Student: The target is ribose-5-phosphate isomerase: MLRQLAQSLPSSGFCIFTFPPIQIDLAIDGADEVDADLNLIKGGGGCLTQEKIVAGYASRFIVIADFRKDSNNLGDQWHKGIPIEVIPMAYVPVSRAVSQKFGGVVELRMAVNKAGPVVTDNGNFILDWKFDRVHKWSEVNTAIKMIPGVVDTGLFINMAERVYFGMQDGSVNMREKPFC
The starting antibody Fv, numbered sequentially along chains H: and L:, is: VH: DVQLQESGPSLVKPSQTLSLTCSVTGDSVTRGFWSWIRKFPGNRLEYMGYVYYSGSASYNPSLKSRISITRDTSKNQYYLDLNSVTTEDTATYYCANTNNFYWGQGTLVTVSA VL: DIVLTQSPATLSVTPGNSVSLSCRASQSVDVYLHWYQQKSHESPRLLIKFDDELMSGIPSRFSGSGSGTDFTLSINSVETEDFGMYFCQQSEKSLYTFGGGTKLEIK

Tutor: Every structure and effect here is computed, not measured.

Student: How does L:phenylalanine 50 to threonine stack up against the starting design?

Tutor: Far behind in predicted binding. L:Phe50, in CDR-L2, lies against the target's Val134, His135 and Lys136, with a backbone hydrogen bond to Lys136. The mutant has no reliable pose; threonine is probably too small to cover that patch.

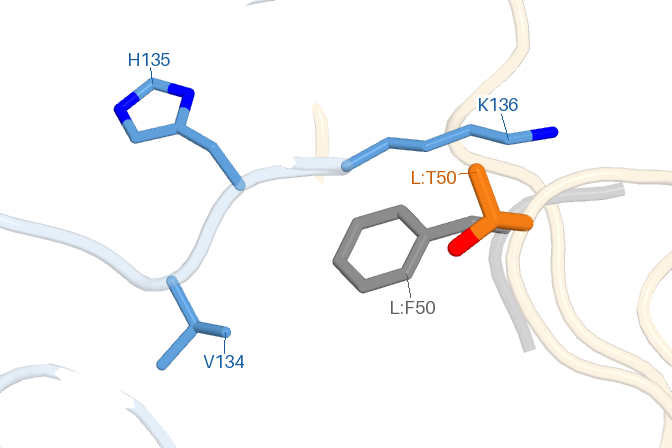
L:Phe50 (gray) to threonine (orange), overlaid on the earlier pose, with target Val134, His135 and Lys136 (blue). Dashes in these pictures mark polar contacts in a single prediction; only those that persist from model to model count as bonds in the text.

Student: How would you categorise H:arginine 31 to tyrosine?

Tutor: Affinity-reducing, by prediction. In CDR-H1, arginine hydrogen-bonds to the target's Ser71 and rests against Asp76. Tyrosine leans on His79 instead, apparently a poor exchange for a positive side chain beside an acid.

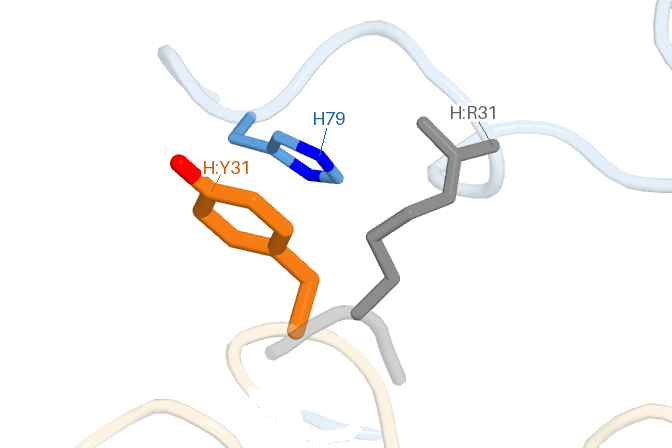
H:Arg31 to tyrosine near target His79, with the old binder overlaid on the new pose.

Student: Does H:glycine 32 to glutamine raise binding?

Tutor: It doesn't; predicted binding is flat. Glycine grazes the target's Gly75 and Asp76. Glutamine packs against Asp76 and hydrogen-bonds to it, but H:Phe33 loses touch with target Arg133, perhaps cancelling the gain.

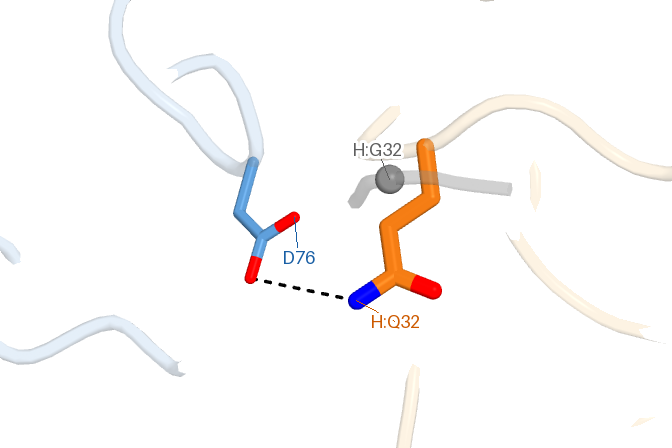
H:Gly32 to glutamine beside target Asp76.

Student: What do L:tyrosine 32 to isoleucine and L:glutamate 92 to tyrosine do to the complex?

Tutor: They weaken it in the prediction, leaving the pose uncertain. L:Tyr32 stacks up against the target's His135 and makes a hydrogen bond that isoleucine's side chain cannot, while L:Glu92 only brushes Arg133. Either replacement could be responsible.

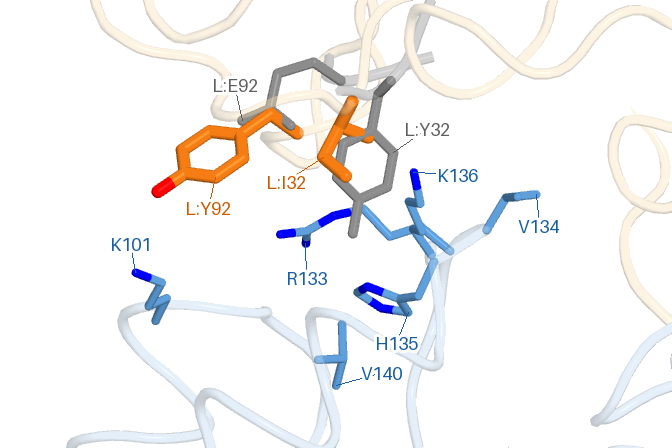
L:Tyr32 to isoleucine and L:Glu92 to tyrosine, with target Arg133, His135 and nearby residues.

Student: Is L:phenylalanine 50 to arginine harmful or helpful?

Tutor: Very harmful to predicted binding, with no dependable pose. Arginine would put a flexible, positive side chain beside the target's Lys136, where the nonpolar ring presumably fits better.

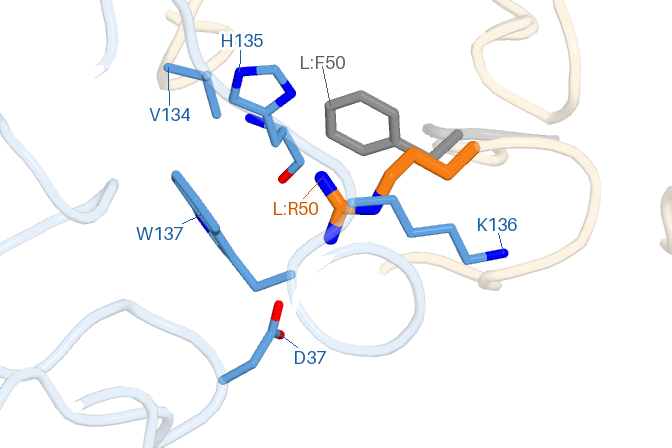
L:Phe50 to arginine, overlaid on the earlier pose, near target Val134, His135 and Lys136.

Student: Which way, if any, does H:glycine 32 to tyrosine move binding?

Tutor: It is expected to stay put. Tyrosine reaches the target's Asp76 and H:Arg31 gains contact with Gln77, but H:Phe33 again leaves Arg133. There seems to be room here, with little reward for filling it.

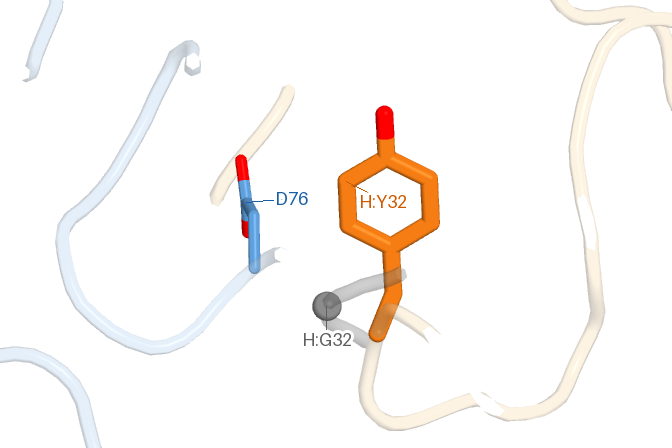
H:Gly32 to tyrosine beside target Asp76.

Student: How does H:arginine 31 to lysine with L:phenylalanine 50 to methionine compare with the best design so far?

Tutor: It is predicted to fall far behind, and its placement is unclear. Lysine keeps the charge near the target's Asp76 but may miss Ser71; methionine stays nonpolar but offers His135 no ring. The other replacements of L:Phe50 make methionine a suspect, without isolating it.

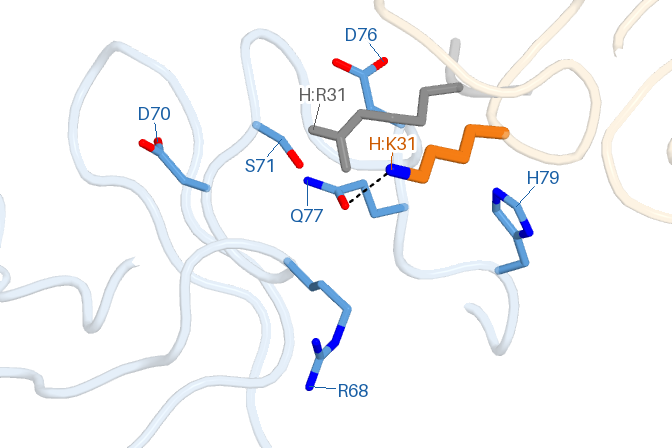
H:Arg31 to lysine, with target Ser71, Asp76 and their neighbours.

Student: What category fits H:aspartate 27 to serine with H:glycine 32 to lysine?

Tutor: Affinity-reducing, as modelled, with no trustworthy pose. H:Asp27 has no lasting target contact, and lysine might seem suited to the target's Asp76, so the contacts don't explain this loss.

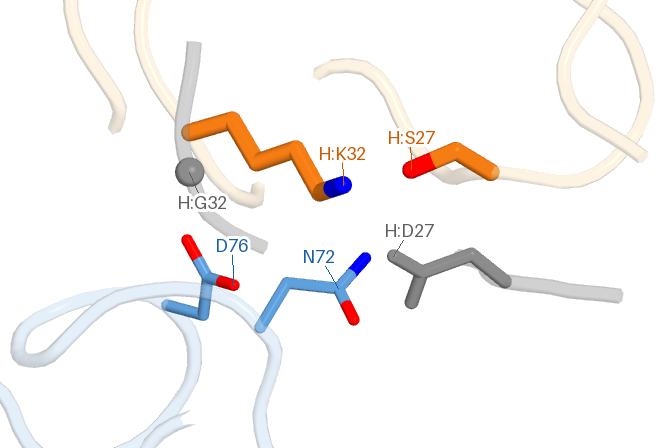
H:Asp27 to serine and H:Gly32 to lysine, with target Asn72 and Asp76.

Student: Do H:tyrosine 53 to glutamine and L:tyrosine 96 to isoleucine raise binding?

Tutor: No, they lower predicted binding. H:Tyr53 rests on the target's His79, whereas glutamine only skims His79 and Lys130. L:Tyr96 and its replacement both graze Arg133. The pose shifts: H:Arg31 trades Ser71 and Asp76 for His79, and H:Phe33 trades Arg133 for Gly104 and Val105. Either lost ring may have helped position the antibody.

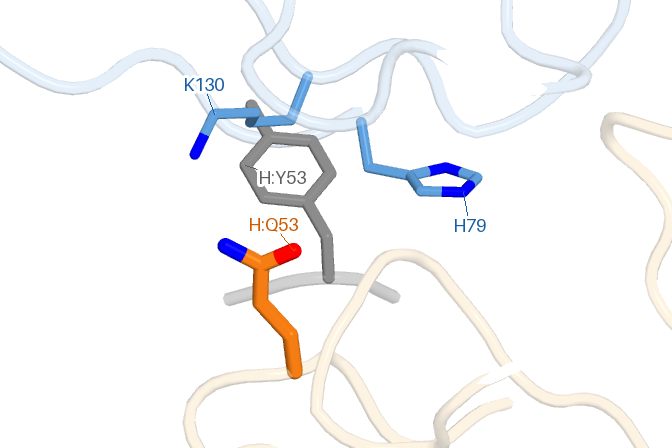
H:Tyr53 to glutamine near target His79 and Lys130, with the old binder overlaid on the new pose.

Student: What do L:aspartate 51 to alanine and L:glutamate 92 to lysine do to the complex's strength?

Tutor: They strengthen it in the prediction, and this mutant becomes the best design so far. Neither residue at L:51 holds a target contact. In CDR-L3, glutamate's glancing contact with the target's Arg133 becomes a backbone hydrogen bond with lysine. H:Asn99 gains a hydrogen bond to Asp76, H:Arg31 loses its bond to Ser71, and L:Asp30 no longer sits near the like-charged Glu139. Removing negative charge may help, but the credit can't be divided.

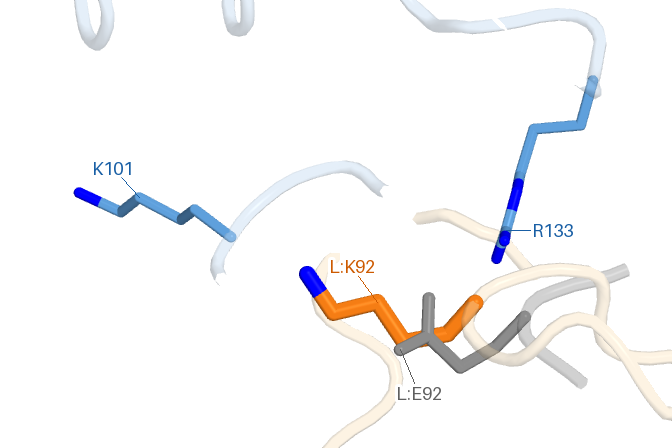
L:Glu92 to lysine, with target Lys101 and Arg133.

Student: On that new base, are L:serine 91 to proline and L:serine 94 to valine harmful or helpful?

Tutor: Severely harmful, the prediction says. Both serines lightly touch the target's Arg133, and neither replacement does so steadily. L:Phe50 also slips off Val134, and L:Asp52 loses its salt bridge to Lys136. Reshaping CDR-L3 may disturb the neighbouring loop.

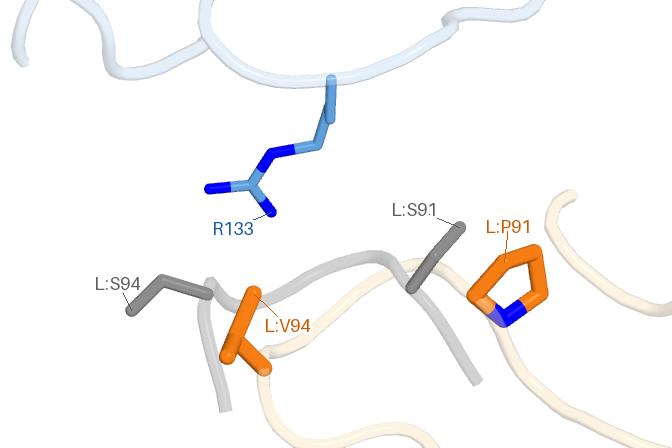
L:Ser91 to proline and L:Ser94 to valine near target Arg133.

Student: Where do L:valine 31 to tryptophan and L:phenylalanine 50 to glutamine send binding?

Tutor: Sharply downward, as computed. Tryptophan extends valine's contact with the target's Lys136 to Phe102 and Glu139. Glutamine packs against Lys136 and makes a backbone hydrogen bond there, but gives up Val134 and His135. The missing ring is a plausible cause, though tryptophan's bulk could contribute.

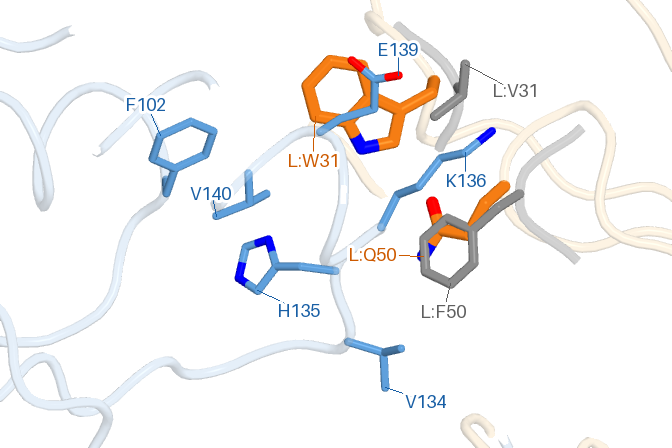
L:Val31 to tryptophan and L:Phe50 to glutamine, with target Phe102, Val134, His135, Lys136 and Glu139.

Student: How does H:tyrosine 50 to isoleucine stack up against the best design so far?

Tutor: Roughly level in predicted binding, so tyrosine stays. It hydrogen-bonds to the backbone of the target's Asp132, while isoleucine makes no stable contact. That bond appears dispensable.

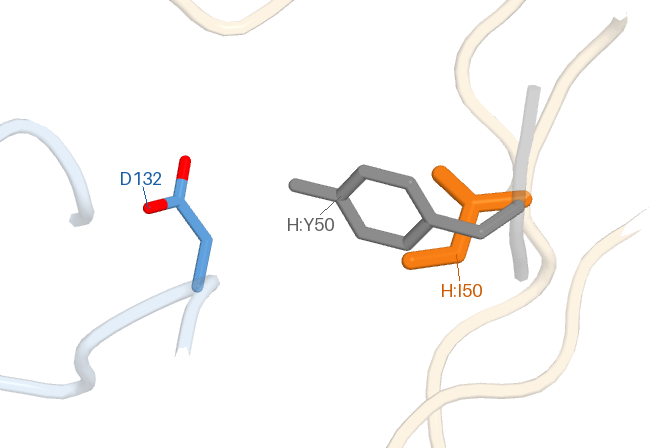
H:Tyr50 to isoleucine near target Asp132.

Student: How would you classify H:phenylalanine 101 to aspartate?

Tutor: Strongly affinity-enhancing, by prediction, so it is carried forward. Neither side chain at this CDR-H3 position keeps contact with the target. H:Tyr102 gains a hydrogen bond to target Asn72, while H:Asn99 loses its bonds to Asn73 and Asp76, and L:Asp52 its salt bridge to Lys136. The loop may settle differently, but these contacts don't account for so large a gain.

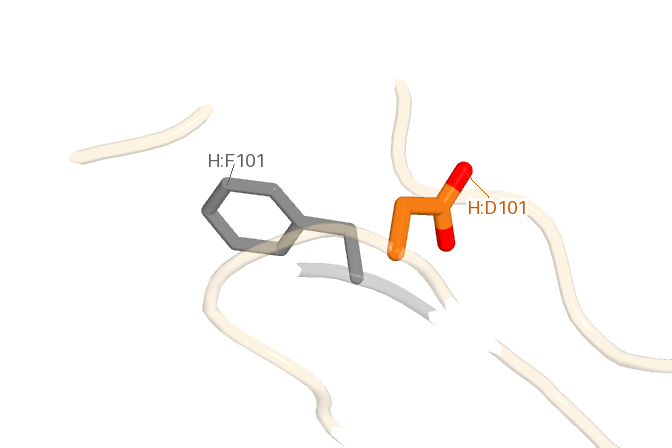
H:Phe101 to aspartate, with no target residue close enough to draw.

Student: With H:Asp101 in place, does L:phenylalanine 50 to threonine raise binding?

Tutor: It doesn't; predicted binding drops steeply, and no convincing pose emerges. The ring covering the target's Val134, His135 and Lys136 seems just as necessary in this background.

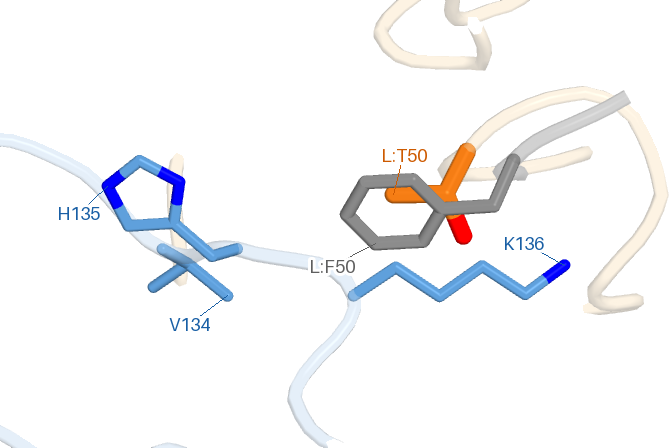
L:Phe50 to threonine, with target Val134, His135 and Lys136.

Student: Which design is best overall?

Tutor: The one carrying L:Ala51, L:Lys92 and H:Asp101, predicted to bind far better than the start, with a confidently modelled interface: VH: DVQLQESGPSLVKPSQTLSLTCSVTGDSVTRGFWSWIRKFPGNRLEYMGYVYYSGSASYNPSLKSRISITRDTSKNQYYLDLNSVTTEDTATYYCANTNNDYWGQGTLVTVSA VL: DIVLTQSPATLSVTPGNSVSLSCRASQSVDVYLHWYQQKSHESPRLLIKFADELMSGIPSRFSGSGSGTDFTLSINSVETEDFGMYFCQQSKKSLYTFGGGTKLEIK

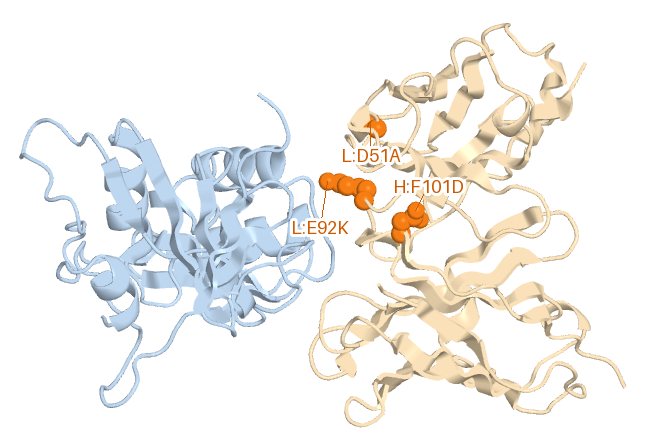
The final complex, with the target pale blue, the binder pale orange and the changed side chains as orange spheres.

Student: What does this target want from a binder?

Tutor: The predictions favor aromatic cover over the target's loop from Asp132 to Lys136. L:Phe50 is the clearest case, with L:Tyr32 hydrogen-bonding to His135 and H:Phe33 spanning Asp132 to Val134. At the neighbouring loops, they favor H:Arg31 against Asp76 and H:Tyr53 against His79, although L:Tyr32 and H:Tyr53 change only in pairs and H:Phe33 is untested.

They also favor aspartate over phenylalanine at H:101, probably indirectly, and L:Ala51 together with L:Lys92, which joins L:Ser91 in backbone hydrogen bonds to target Arg133. Extra contacts from H:32 bring no clear predicted gain. Avoid tyrosine at H:31, proline at L:91 combined with valine at L:94, and above all the loss of the ring at L:50.